User: The target is a putative ovule protein from lamiids.

Target sequence: MSLDKERGLLYSGSWDKTLKVWRLSDSKCLESINAHQDAINSVVVGFDGLVFTGSADGTVKAWRRELVGNSAKHVLVETLLKQDNAVTSLAVNAAAATVYAGSSDGLVNFWERQKHFLEYGGALRGHKLAVLCVALLVIWY

Starting minibinder: MYAYVLVRFADGYIFVWESDENGRRWRLLLATKDPSEARRAFRRLRRRYRRRRRRRRRRRRRR

Co-folded model of the target and the binder:
Amino acid sequence: MSLDKERGLLYSGSWDKTLKVWRLSDSKCLESINAHQDAINSVVVGFDGLVFTGSADGTVKAWRRELVGNSAKHVLVETLLKQDNAVTSLAVNAAAATVYAGSSDGLVNFWERQKHFLEYGGALRGHKLAVLCVALLVIWY
Amino acid sequence: MYAYVLVRFADGYIFVWESDENGRRWRLLLATKDPSEARRAFRRLRRRYRRRRRRRRRRRRRR
């Protein structure tokens, strides 16, 4: 689960492939999105109004909440990764507008936000077994 | 700004990566199967950040 305090929203990804959006004030489920073709392993609130999902289907997707008619809905903005290996963990460095995705092949891929898209930045390579968790710390000097 | 990425793997390895100042180049600082070593390293990095904030706050409160 991932929290957006400013919007009062909670995000949950499910083994049933759905991304659910909850309003914190009354616990109402606002959306249930058929987001992926397999289990959603990680959901993180990012930057620039984006939310990221990583799935066992090998994809990383970026979503943004948009006004559609008279209601707000999350729409798919971009698919960042398409691969055979499961995406197991996501992390965000909001100050650098960068998202990281760990996979079952041991890679951690990352993308940096540009004005209109997320640009692939590369991969952290060093091990070949599944990534279980990715964590970030930022230090200013 | 420097970023640090800690990655935990299925076999118990933990890698800690450090970025350059611009977040574009990465180097491996630590690879260990000892969770205590990884936790101490991560706590030292977090303590450095928190110590700078607490030290500045203490100076302002004393003044």

Reply: All structures and binding outcomes here are computed predictions, with no experiments behind them.

User: Binder Phe9 touches target Gly106, His127 and Val131; Trp17 touches target Leu124 and Arg125; Trp26 touches target Tyr100, Phe110 and Leu124. Should I prioritize F9T+W17Q+W26M?

Reply: No, predicted binding falls sharply, and no reliable pose emerges. Removing three aromatics together probably strips away too much packing.

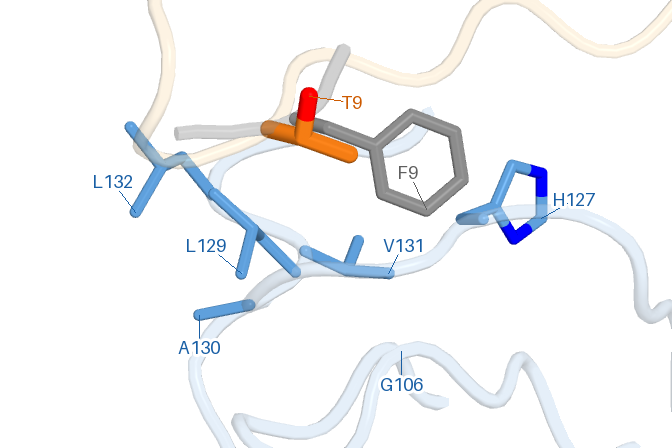
F9T, with the old side chain gray, the new one orange, and target residues including Gly106, His127 and Val131 blue. The close-ups each come from a single predicted structure, whose polar contacts are dashed; the text follows the consensus of the predictions, so the two can differ.

User: Binder Met1 rests on target Ala95, Ala96, Val138 and Trp140, Val7 on target Val108 and Val131, and Leu45 grazes target Leu137 and Ile139. Does M1F+V7E+L45M improve on the parent sequence?

Reply: No, it is a large predicted step backward, with no dependable placement. A charge between hydrophobic valines is a plausible cause, though it is not tested alone.

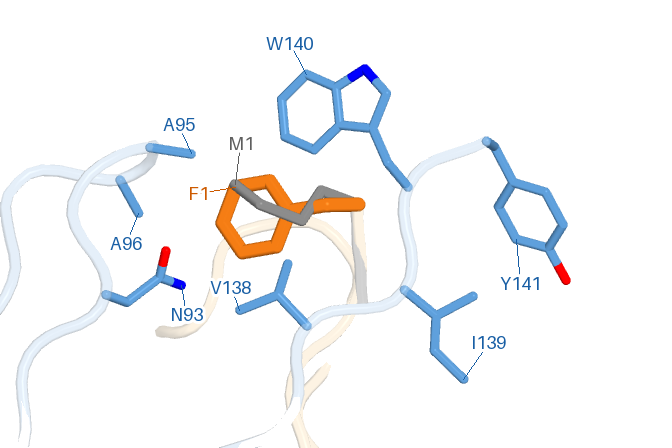
M1F near target Ala95, Ala96, Val138 and Trp140.

User: Thinking about F9S alone, replacing the ring against target Gly106, His127 and Val131. Worth it?

Reply: Probably not; binding is predicted to fall. Ser9 only brushes the target loop around His127, suggesting that this site needs a larger side chain.

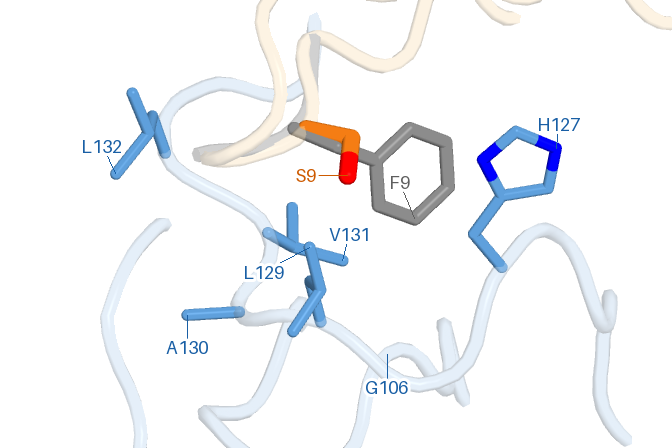
F9S near target Gly106, His127 and Val131.

User: Binder Val7 meets target Val108 and Val131, Tyr13 meets target His127, and Phe42 meets target Leu137. Should I prioritize V7I+Y13L+F42Y?

Reply: No, modelled binding drops. Those contacts persist and Ile7 adds target Leu124, so the contacts do not explain the loss.

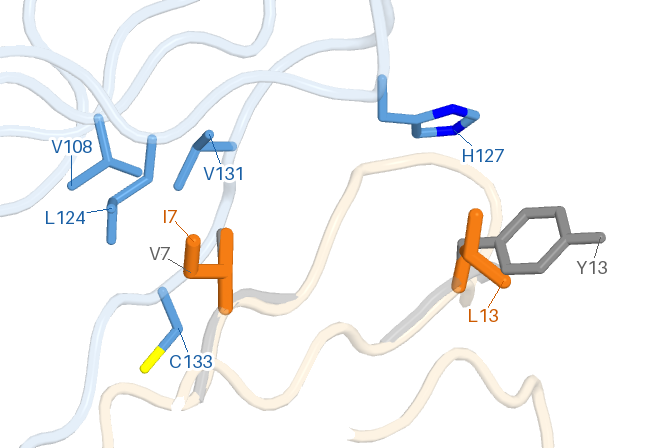
V7I+Y13L near target Val108, Leu124, His127 and Val131.

User: Binder Tyr2 pairs with the backbone of target Ile139 and, like Arg52, touches target Tyr141; Tyr49 skims target Val138. Is Y2W+Y49H+R52E an improvement?

Reply: Yes, a predicted improvement, and it becomes the parent sequence. Trp2 and Glu52 keep the old contacts. On the binder helix, His49 lies against target Ile139 and Tyr141, hydrogen-bonding to the latter, while Arg53 bonds to the backbone of target Trp140. Better anchoring of the target's tail may explain the gain.

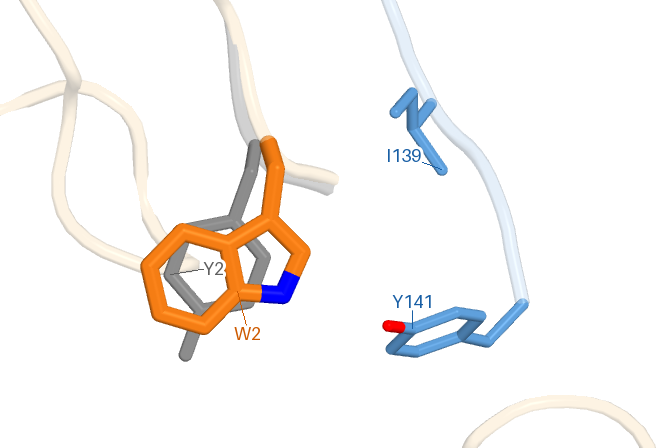
Y2W near target Ile139 and Tyr141.

User: Binder Phe15 covers target Gly126 and His127, Phe42 touches target Leu137, and Glu52 touches target Tyr141. Is F15V+F42D+E52R worth it?

Reply: Probably not; expected binding plunges and the pose becomes uncertain. Aspartate beside a leucine may be costly, but this round cannot separate the replacements.

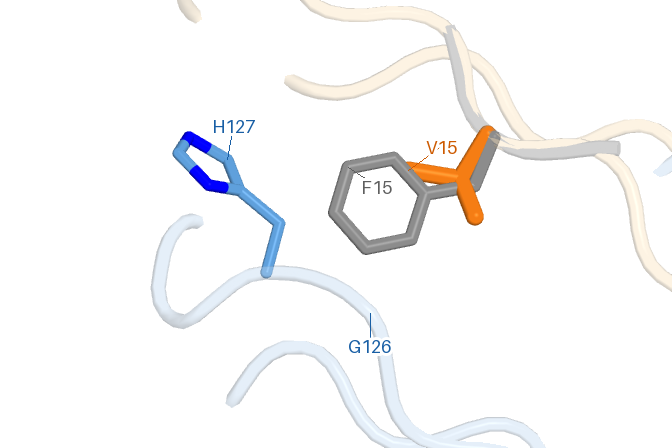
F15V near target Gly126 and His127.

User: Trp26, on the binder's third strand, sits against target Tyr100, Phe110 and Leu124. Should I prioritize W26F?

Reply: Yes, predicted binding rises, and the replacement is carried forward. Phe26 keeps the same partners, so the smaller ring presumably fits this hydrophobic patch more comfortably.

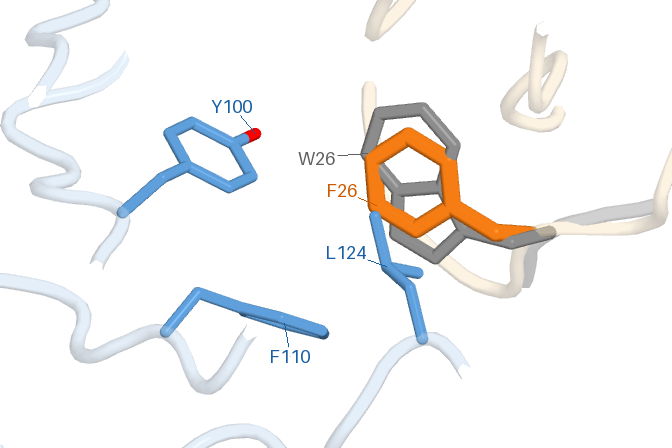
W26F near target Tyr100, Phe110 and Leu124.

User: Binder Arg8 makes backbone hydrogen bonds with target Leu132 and Cys133; Phe9 contacts target Gly106, His127 and Val131; Phe42 contacts target Leu137. Does R8F+F9Y+F42I beat the parent sequence?

Reply: Yes, it is a computed improvement and takes over. The old contacts remain, Phe8 adds packing against target Cys133, and Tyr9 hydrogen-bonds to the backbone of target Gly106 and His127. Binder Tyr4 and Arg46 also gain contact with target Leu137, and Leu6 with target Ala135. The paired strands may sit more snugly, though no single replacement can take credit.

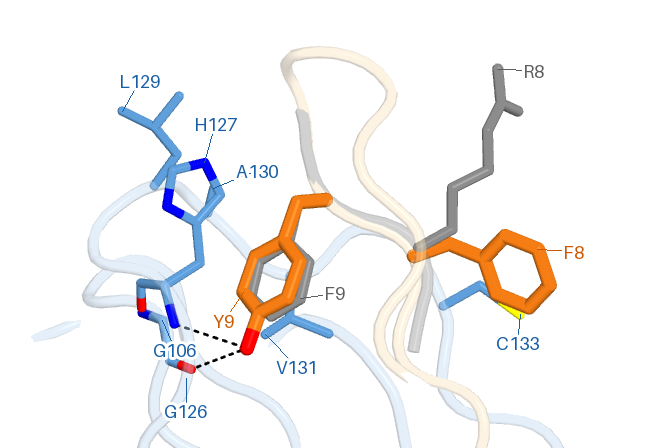
R8F+F9Y near target Gly106, His127, Val131 and Cys133.

User: Binder Phe15 touches target Gly126 and His127, Phe26 touches target Tyr100, Phe110 and Leu124, and Arg46 touches target Leu137. Is F15M+F26I+R46H worth making?

Reply: Probably not; a steep fall is predicted. Met15 keeps its partners, but Ile26 loses target Tyr100 and His46 leaves target Leu137. Binder Leu6 and His49 lose packing, and binder Arg24 loses its salt bridge to target Glu112. The loosening seems widespread, perhaps partly because isoleucine cannot replace a flat ring.

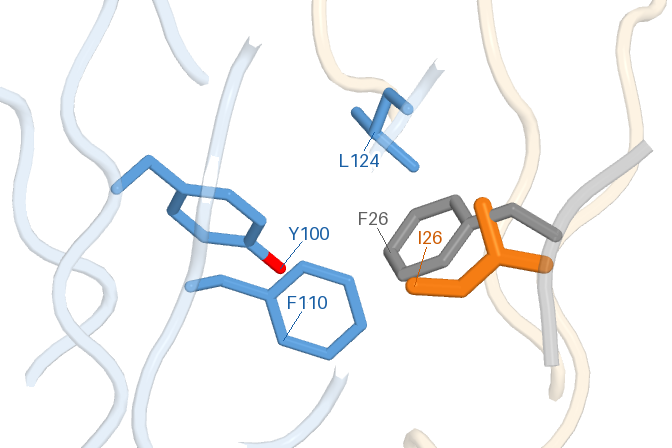
F26I near target Tyr100, Phe110 and Leu124.

User: Binder Ala10 bonds to target Ala130 through the backbone and touches target Leu132; Phe26 occupies the target's Tyr100 patch; Arg56 meets target Tyr141. Should I prioritize A10V+F26Y+R56M?

Reply: No, computed binding falls heavily, leaving no trustworthy pose. Valine might crowd the binder loop, or the added hydroxyl might be awkward to bury.

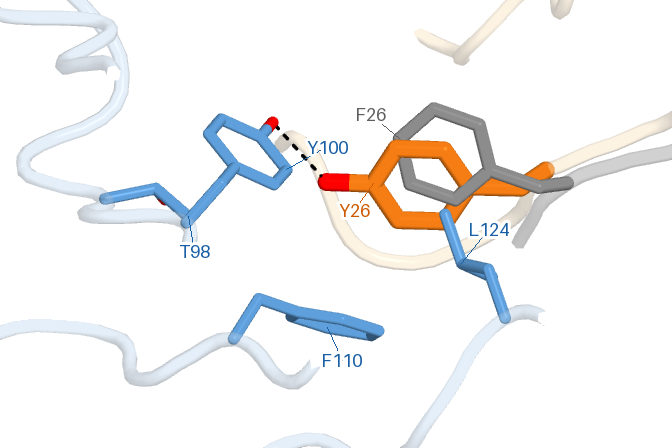
F26Y near target Thr98, Tyr100, Phe110 and Leu124.

User: Binder Tyr9 engages target Gly106, His127 and Val131, Ala10 engages target Ala130 and Leu132, and Glu52 touches target Tyr141. Is Y9S+A10I+E52F an improvement?

Reply: No, it is a major predicted setback, and the binder cannot be placed confidently. Serine at position 9 is already unfavorable alone, and a branched residue at 10 may compound it.

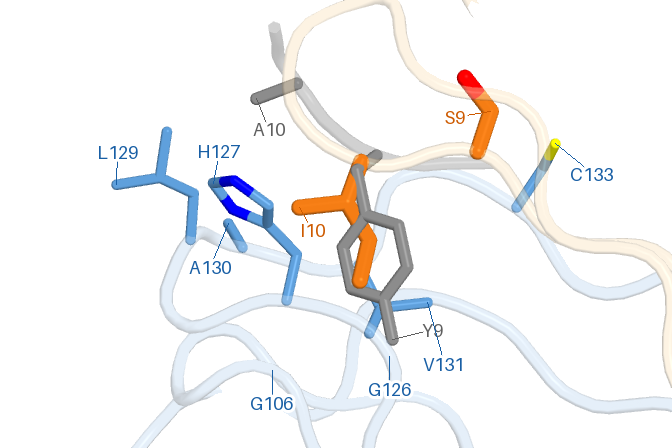
Y9S+A10I near target Gly106, His127, Ala130 and Val131.

User: Binder Ala3 grazes target Asn93, Tyr100 and Leu137, Phe15 covers target Gly126 and His127, and Leu28 has no consistent partner. Thinking about A3V+F15V+L28Q. Worth it?

Reply: Probably, yes. A gain is predicted, making this the parent sequence. Val3 stays in light contact, Val15 keeps only target Gly126, and Gln28 brushes that glycine. The contacts do not explain the gain, but it suggests that F15V is not the main problem in F15V+F42D+E52R.

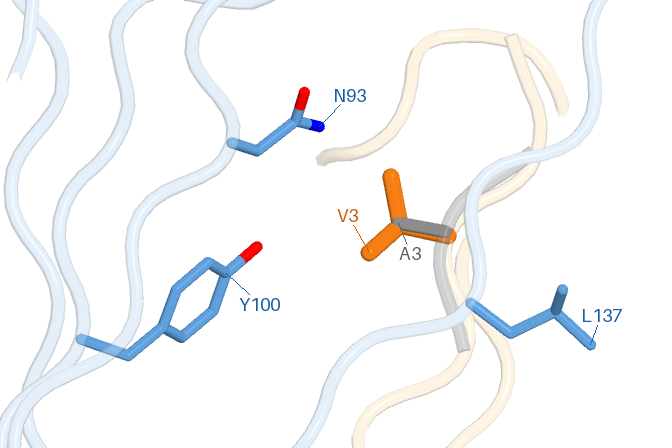
A3V near target Asn93, Tyr100 and Leu137.

User: Binder Phe8 lies on target Cys133, while Tyr9 and Arg53 bond to the backbones of target Gly106 and Trp140, respectively. Should I prioritize F8R+Y9E+R53N?

Reply: No, predicted binding declines. Those interactions disappear, as does binder Asp11's packing against target His127. Glu9 bonds to the backbone of target His127 and Lys128, which apparently does not compensate.

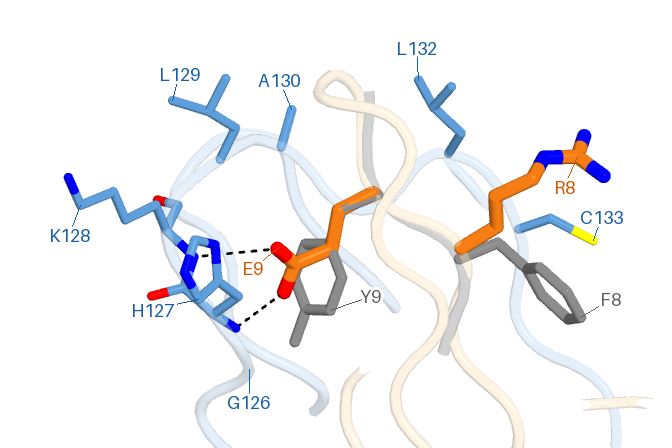
F8R+Y9E near target His127, Lys128 and Cys133.

User: Binder Trp2 pairs with target Ile139, Val3 skims target Asn93, Tyr100 and Leu137, and Phe8 covers target Cys133. Does W2Y+V3F+F8W improve things?

Reply: No, it is a modelled step backward. Tyr2, Phe3 and Trp8 pick up target Tyr141, Val138 and Ala135, respectively. However, binder Tyr9 loses its bond to target Gly106 while gaining contact with Gly126, and binder Arg46 leaves target Leu137. The extra bulk may shift the strand.

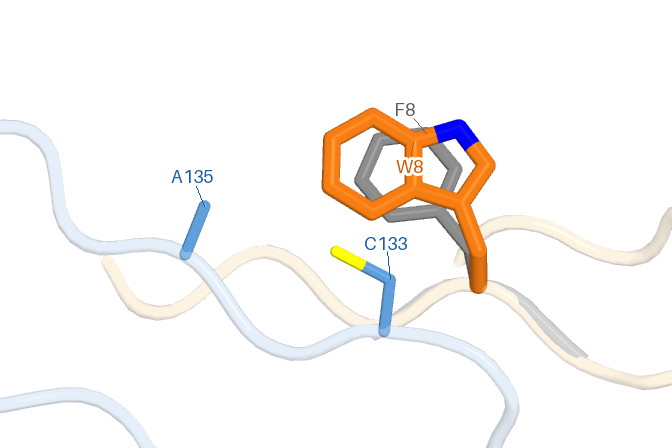
F8W near target Cys133 and Ala135.

User: With binder Val3 and Phe8 in those same sites and Arg46 against target Leu137, is V3S+F8Y+R46M worth it?

Reply: Probably not; weaker binding is expected. Ser3 makes only glancing contacts, Tyr8 keeps the old partners, and Met46 adds target Ile139. No lost contact explains this, though serine favors strands less than valine does.

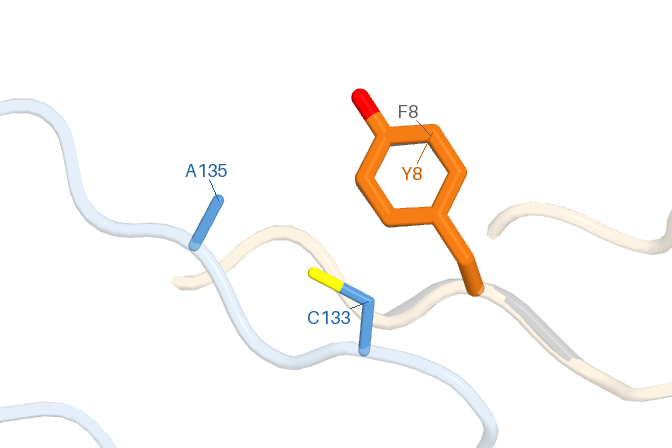
F8Y near target Cys133 and Ala135.

User: Binder Met1 touches target Ala95, Ala96, Val138 and Trp140; Tyr4 pairs with target Leu137 and touches target Ile139; Val7 meets target Val108 and Val131. Should I prioritize M1Y+Y4L+V7Y?

Reply: No, predicted binding drops drastically, without a reliable pose. Tyrosine may be too large for position 7, although the other replacements could contribute.

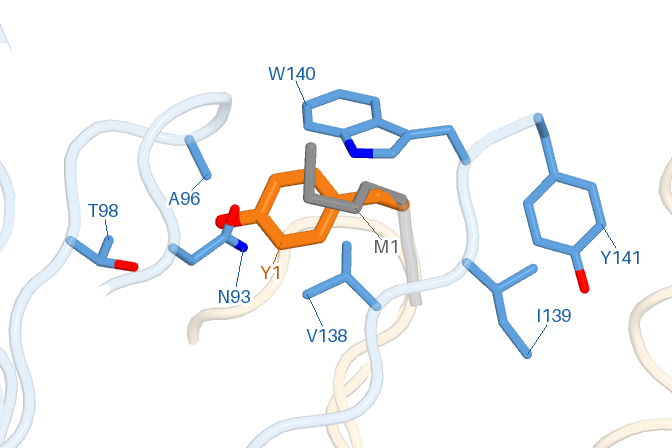
M1Y near target Ala96, Val138 and Trp140.

User: Binder Tyr9 hydrogen-bonds to target Gly106, Arg24 forms a salt bridge with target Glu112, and Arg46 touches target Leu137. Is Y9F+R24K+R46L an improvement?

Reply: No, it is predicted to be roughly equal, so the parent sequence stays. Lys24 keeps the bridge, Leu46 keeps its contact, and Phe9 packs as before without the hydrogen bond. The ring probably matters more than the hydroxyl.

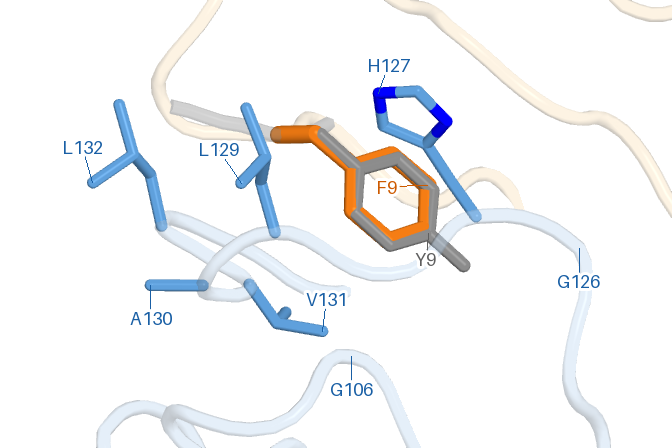
Y9F near target Gly106, His127 and Val131.

User: Binder Val7 contacts target Val108 and Val131, Tyr13 contacts target His127, and Leu45 brushes target Leu137 and Ile139. Is V7A+Y13E+L45I worth it?

Reply: Not for binding; little change is expected, and it is not carried forward. Ala7 hardly reaches the valines, while Glu13 and Ile45 keep the old contacts. Binder Tyr9 and Trp17 gain packing around target Gly126, possibly offsetting the loss.

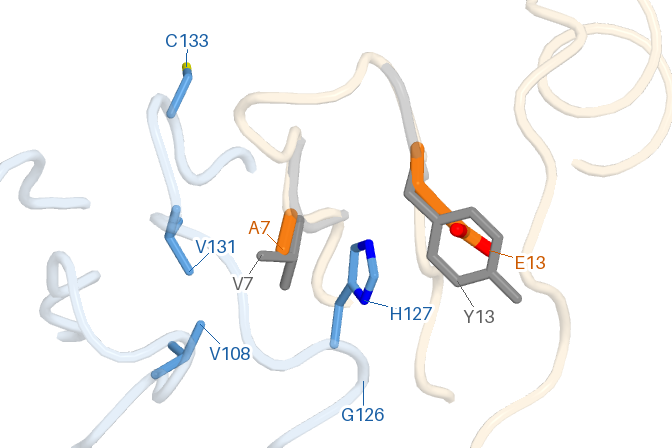
V7A+Y13E near target Val108, His127 and Val131.

User: Which design is best overall?

Reply: The one carrying Y2W+A3V+R8F+F9Y+F15V+W26F+L28Q+F42I+Y49H+R52E. It has a confidently modelled interface and is predicted to bind far better than the start.

Final sequence: MWVYVLVFYADGYIVVWESDENGRRFRQLLATKDPSEARRAIRRLRRRHRRERRRRRRRRRRR

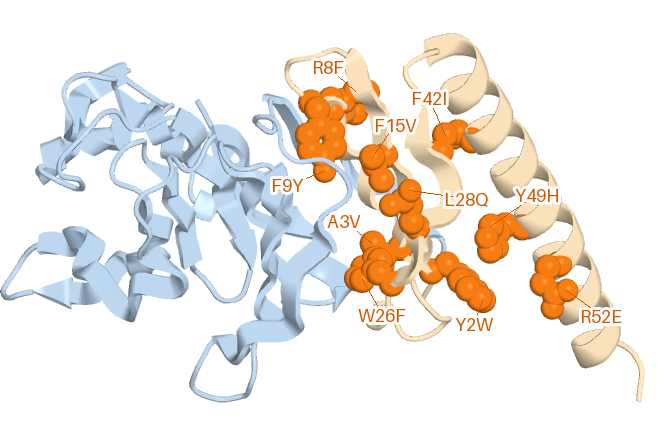
The final complex, with the target pale blue, the binder pale orange, and side chains that differ from the start as orange spheres.

User: What does this target want from a binder?

Reply: The predictions favor backbone pairing from binder positions 2, 4, 6, 8 and 10 along target Ala130 to Ile139, supported by hydrophobic Met1, Val5 and Phe8. Single replacements give the clearest preferences: an aromatic ring over serine at 9, beside target His127, and phenylalanine over tryptophan at 26, against target Tyr100, Phe110 and Leu124. Combined replacements support a nonpolar residue at 42, hydrogen bonds from binder His49 and Arg53 to the target's tail, and possibly a positive charge at 24 facing target Glu112.

The predictions disfavor small or acidic residues at 9. Less certainly, because these come in combinations, they also disfavor charge or a large ring at 7, branching at 10, isoleucine or tyrosine at 26, and aspartate at 42.